The target is a BadM/Rrf2 family transcriptional regulator from Actinomycetota.

Target sequence: MRVSAKADYAVRACAELAASPHGDPVPSEVLAAGQDIPVSFLERILGDLRRAGIVASVRGRSGGYRLARPAGDVTLAEVIRAVDGPLVTVRDERPPSLTYEGSAAALLDVWVALRTNVRQVLDVVTLAHLVAGDLPPQVKALSETVGAWDNP

Starting minibinder sequence: SAEVLLYLKDSDELVAFFAELLRKYNLPAHANADVFIILLNRMRRLRREAGLPPPEPEDYEGDYDEDDDYYEALTPSQKRFYEAFLREAEERRR

The two are predicted to dock like this:
């Protein structure tokens, strides 16, 4: 399983928007500069986020992009789904739609369990949590598990 | 002076240098959005007056007024960063 560059950039761009005081719009060039994202790639990401109702564009002198919903109402999972689709796929399918037989019959439960664990992190962390640096206790506990920072 | 902006190739180079200096001075990008807008507006005006194409790509649809210069409304911190940007751009050119 990998987090795409597109998904990583999307979350980082949303974090910049969430950090903007009073929800003031931020130009795409400034978002790009702040997170070192190629401007053209970021504009494609912002398009996806707008279509998903996560950001809104604002025209005018101090225009740009802003969050369309409060930062506390937007999860990392929603941002990732908006630009990349389902959080976990196996052979381009969501786990519940797969079948396995024989000695591999239990593998379906493994993929479903993996998806559940991913959602237990990404569906609970909001942009507000991320910007405040104050993660939900259950997520913080996972990052504090013995060996969590090792490179096996 | 602001005329150093003519030595930047395009808006992509402006963005890249802006990003470099945000990191150098450890500044938050969102707090300096107006500095970027003023830099871009001045760059657009200078290029138009010099008979050059705009710094943005031809399919750019951004909405801003290159004659509406609100530099004096910047905070002291933003003005310092603006001036540092121009100074750094001048030194890079040499």

All structures and effects on binding here are a prediction model's presumably sensible estimates, not measurements.

Q: How does H30→R, in the binder's third helix, compare with the starting design?

A: It scores far below it, so the start remains the baseline. H30 rests against target A19, S20 and P21, whereas the mutant has no reliably predicted placement. A ring may suit this patch better than a flexible, charged chain.

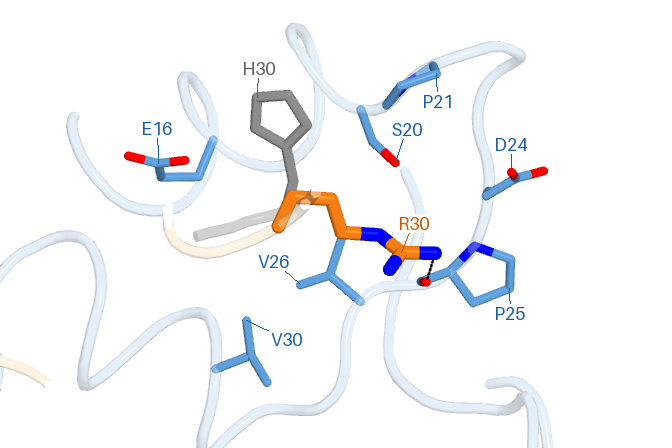
H30→R, with the old side chain gray, the new one orange, and target residues including S20 and P21 blue. Each close-up shows one of several predicted models, with close polar atoms joined by dashes; the text counts only contacts that most of the models share.

Q: What does S11→R do in the binder's second helix?

A: It outperforms the baseline in silico and is carried forward. S11 has no stable partner, but arginine lies against target E29 and V39 and forms salt bridges with E29 and E43. Pairing with these acids apparently outweighs binder H30 losing touch with target A19 and S20.

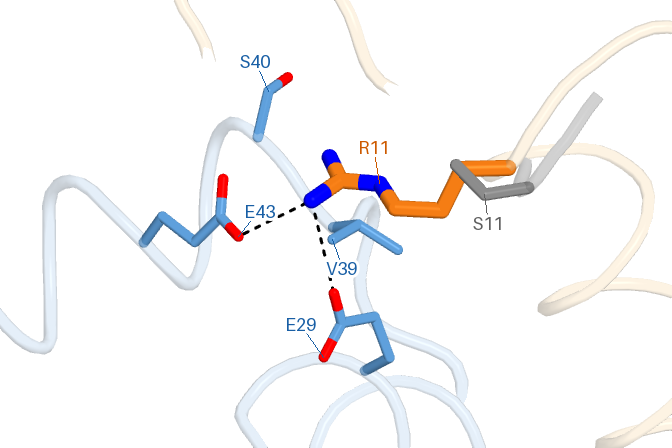
S11→R beside target E29, V39, S40 and E43.

Q: What about L22→S, further along that helix?

A: This mutant underperforms badly in silico. L22 only grazes target A33, yet with serine the modelled complex becomes uncertain. So light a contact hardly explains the drop; leucine may also support the binder's fold.

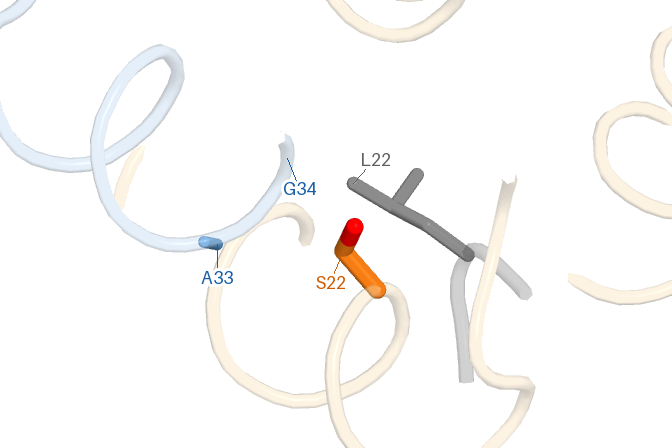
L22→S near target A33 and G34.

Q: Does Y70→N, in a binder loop, make a difference?

A: It scores about level with the baseline, which stays. Tyrosine leans on target R61 and asparagine scarcely reaches it, suggesting that this packing contributes little.

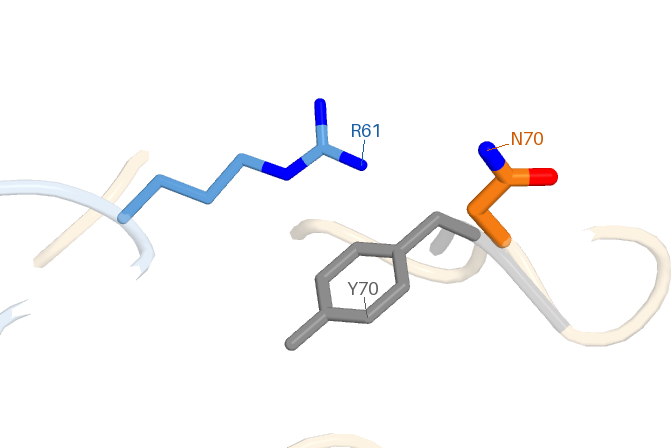
Y70→N with target R61.

Q: How does F18→D fare in the binder's second helix?

A: It scores far below the baseline. F18 sits against target A33, and the mutant finds no dependable position. A charged carboxylate is probably a poor substitute for a nonpolar ring beside alanine's methyl group.

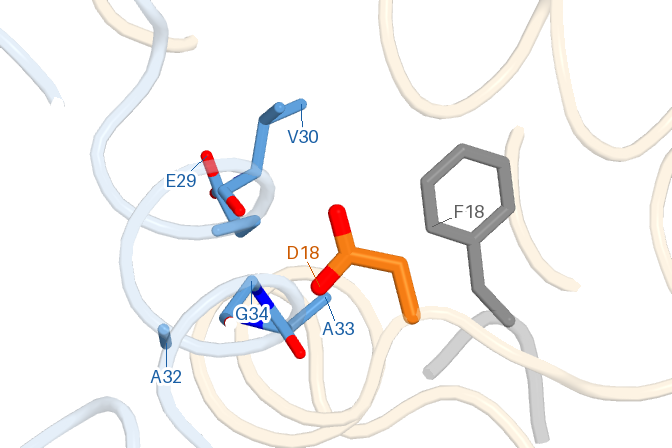
F18→D laid onto the baseline's pose, with target E29, V30, A32, A33 and G34.

Q: And D12→W, in the same helix?

A: In silico, it underperforms by a wide margin. D12 just brushes target V39, and tryptophan leaves the binding arrangement unresolved. The large ring may not fit here, though the contacts do not establish that.

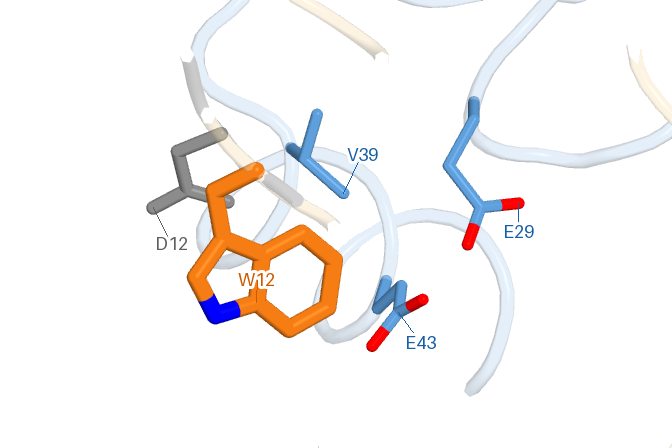
D12→W near target E29, V39 and E43.

Q: What follows from F36→S in the binder's third helix?

A: The mutant scores far below the baseline. F36 covers target E29 and V30, while the serine version cannot be placed with confidence. A small polar group presumably cannot replace the ring's broad nonpolar surface.

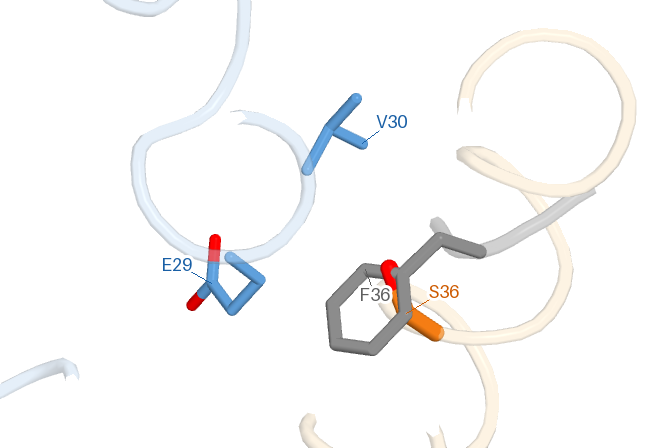
F36→S beside target E29 and V30.

Q: One turn along, how does the binder take L40→Y?

A: It scores above the baseline, and Y40 joins R11 in the design. Leucine and tyrosine both only skim target E29, but binder H30 regains its contacts with target A19 and S20. The benefit may be indirect, through how the helix is seated.

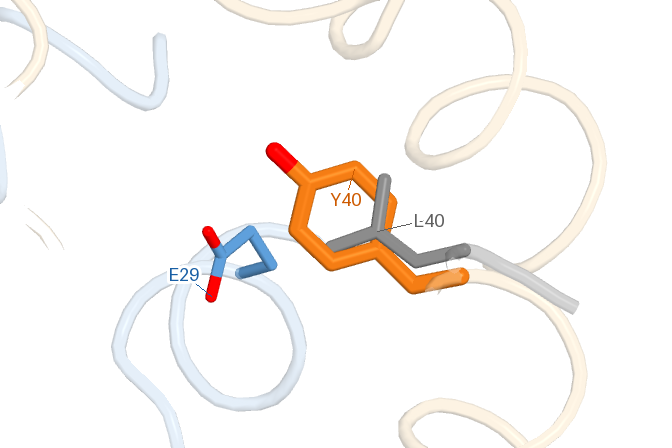
L40→Y with target E29.

Q: What happens with R11→V in the binder's second helix?

A: It heavily underperforms the baseline in silico. Valine keeps neither arginine's packing against target E29 and V39 nor its salt bridges to E29 and E43. A new hydrogen bond from binder Y60 to target E29 does not compensate, suggesting that reach and positive charge matter here.

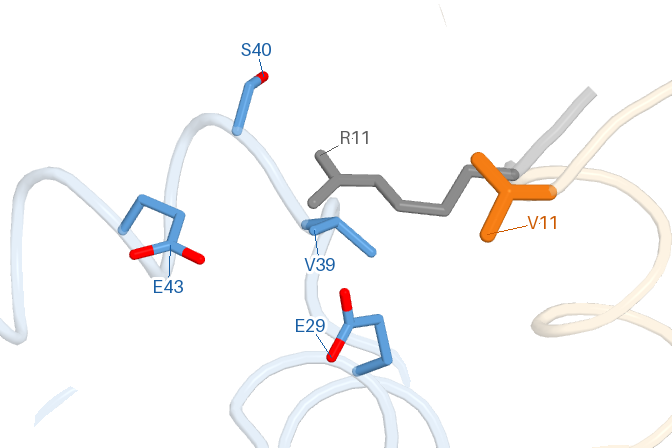
R11→V beside target E29, V39, S40 and E43.

Q: How does F36→R perform in the binder's third helix?

A: It scores far below the baseline. The ring's contacts with target E29 and V30 give way to an uncertain complex. Arginine could in principle pair with that glutamate, but this position seems to need hydrophobic packing.

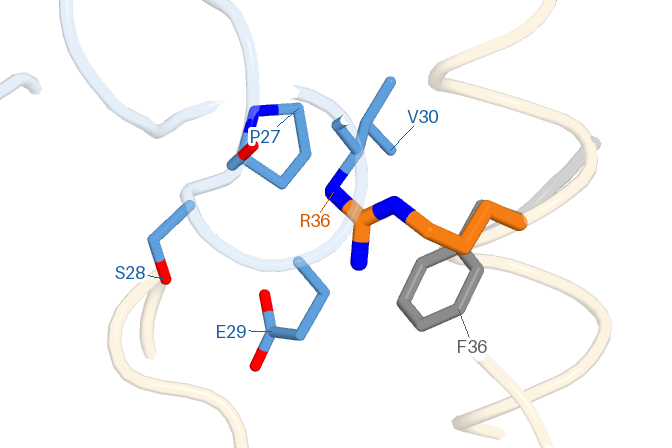
F36→R laid onto the baseline's pose, with target P27, S28, E29 and V30.

Q: What about its neighbour on the binder, with I37→Q?

A: This mutant scores below the baseline. Both side chains meet target P27, so no lost partner explains it. Branched, nonpolar isoleucine probably complements the proline ring better than an amide does.

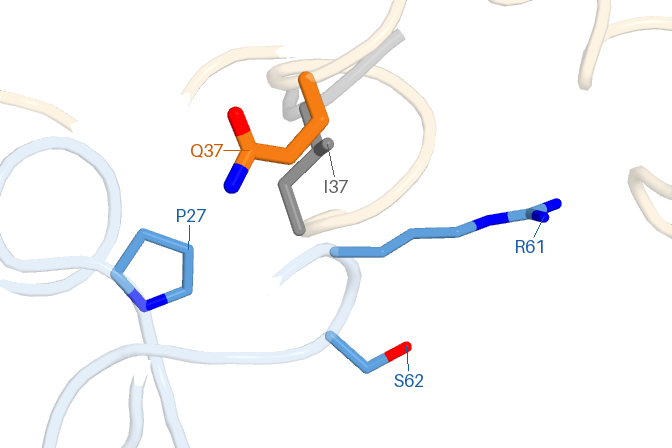
I37→Q near target P27, R61 and S62.

Q: What does A19→M do in the binder's second helix?

A: It underperforms severely in silico. Binder A19 nestles against target A33, and with methionine no trustworthy arrangement emerges. The helices may approach too closely here for a long side chain.

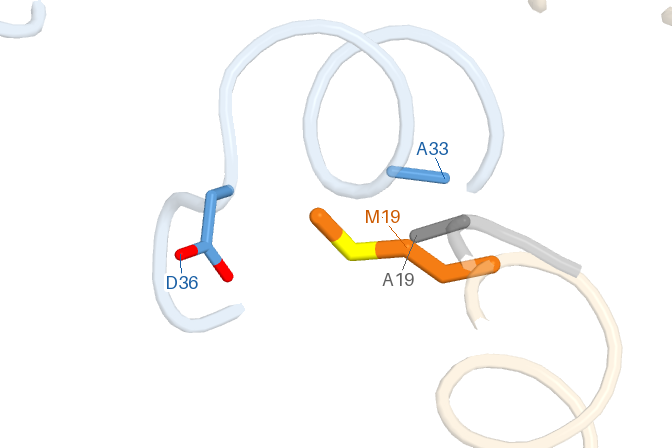
Binder A19→M with target A33 and D36.

Q: How does H30→W compare, in the binder's third helix?

A: It roughly ties with the baseline, so histidine stays. Tryptophan meets the same target residues, A19, S20 and P21. Given the arginine result, this patch appears to favor a flat ring, with no clear reward for a larger one.

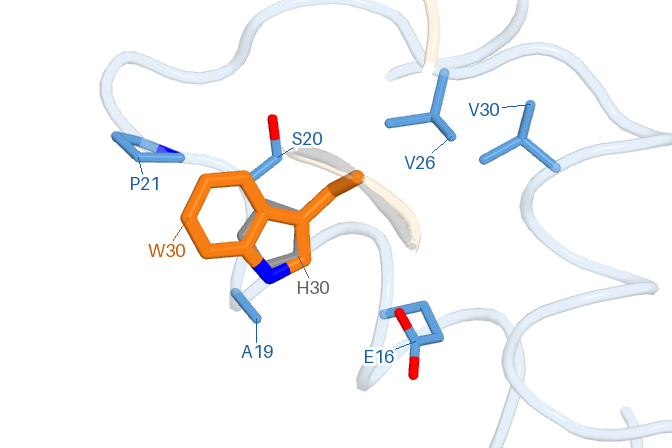
H30→W among target residues including A19, S20 and P21.

Q: Back in the binder's second helix, what comes of A19→Y?

A: It scores far below the baseline. Alanine fits against target A33, but tyrosine leaves the binder's position in doubt. As with methionine, crowding is the likely cause.

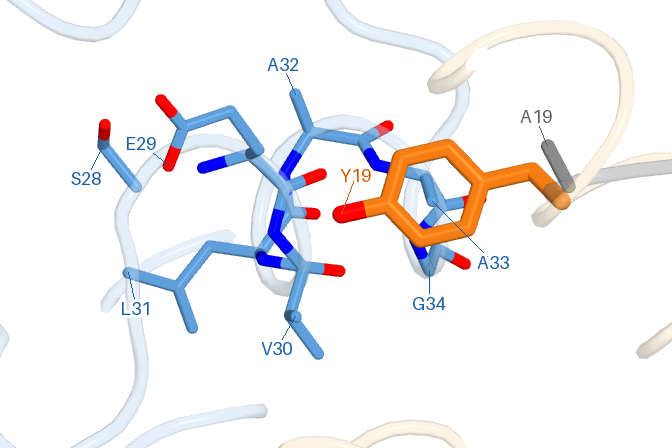
Binder A19→Y laid onto the baseline's pose, with target S28 through G34.

Q: And A19→G at the same position?

A: It outperforms the baseline in silico and is kept alongside R11 and Y40. Glycine makes only glancing contact with target A33, and binder F18 no longer rests on that residue. In exchange, binder V15 reaches target A32, while binder R23 hydrogen-bonds to the backbone of target A33 and lies against target D36. Removing the methyl group may let the helix settle so that these neighbours engage.

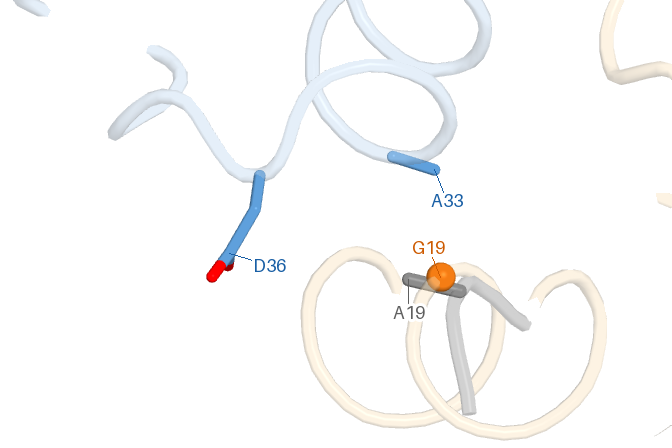
Binder A19→G with target A33 and D36.

Q: What is the effect of Y64→N, in a binder loop?

A: The mutant scores on a par with the baseline and is not adopted. Y64 touches and hydrogen-bonds to target E29, whereas asparagine has no lasting contact. Binder D63 also loses its hydrogen bond to the backbone of target G60. Binder E66, however, gains packing and a salt bridge with target R61, so the loop may be trading one attachment for another.

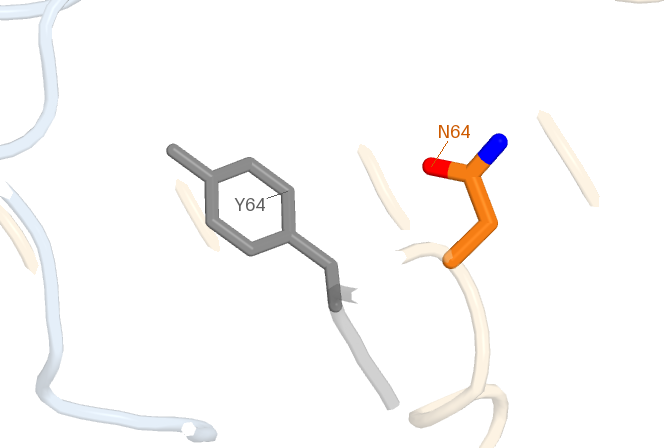
Y64→N with the baseline binder laid onto the new pose and no target residue close enough to draw.

Q: How does F36→G fare in the binder's third helix?

A: It greatly underperforms in silico. With no side chain to cover target E29 and V30, the binder has no convincing predicted placement. Glycine may also loosen the helix, but the shared loss with serine and arginine is the hydrophobic ring.

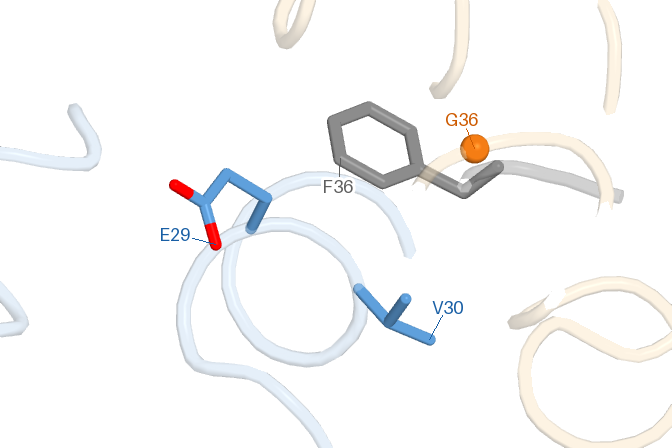
F36→G beside target E29 and V30.

Q: What does K79→R do in the binder's fourth helix?

A: It scores about the same, leaving the baseline unchanged. Neither residue keeps a contact with the target, and the mutation preserves the positive charge.

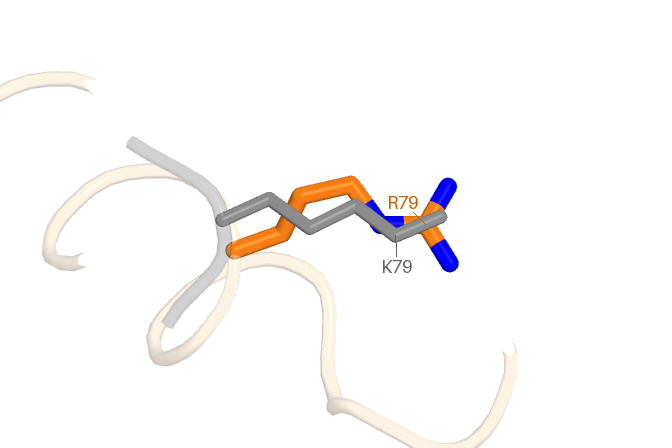
K79→R, with no target residue close enough to draw.

The best design overall carries S11→R, A19→G and L40→Y. It scores far above the start, and its interface is predicted with confidence.

Final sequence: SAEVLLYLKDRDELVAFFGELLRKYNLPAHANADVFIILYNRMRRLRREAGLPPPEPEDYEGDYDEDDDYYEALTPSQKRFYEAFLREAEERRR

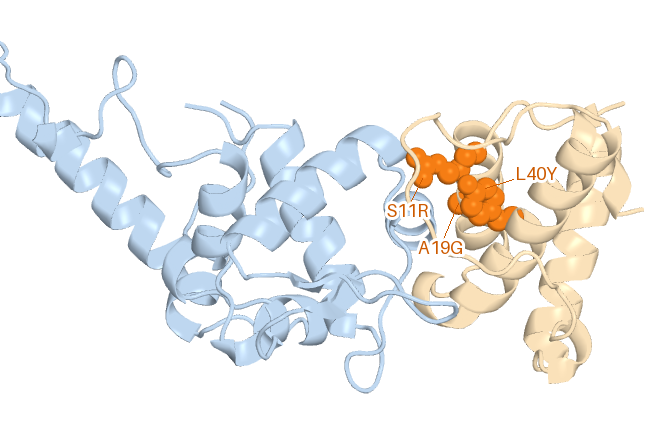
The whole final complex, with the target pale blue, the binder pale orange and side chains that differ from the start as orange spheres.

The predictions favor a binder that meets this target with two helices. On the binder's second helix, they call for a long, positive side chain at 11 to pair with target E29 and E43, and a tiny residue at 19, preferably glycine. Nonpolar binder V15 and L22 rest on target A33, while binder R23 bonds to that residue's backbone and forms a salt bridge with target D36. V15 and R23 are never mutated, so their roles rest on modelled contacts alone.

On the binder's third helix, the predictions favor a ring at 30 against target A19, S20 and P21, phenylalanine at 36 over target E29 and V30, isoleucine over glutamine at 37, and tyrosine over leucine at 40. Binder loop residues Y64 and Y70 also touch the target, but each tolerates asparagine. The binder changes predicted to cost most are valine at 11, bulk at 12 or 19, arginine at 30, small polar or acidic replacements for F18 or L22, and loss of the ring at 36.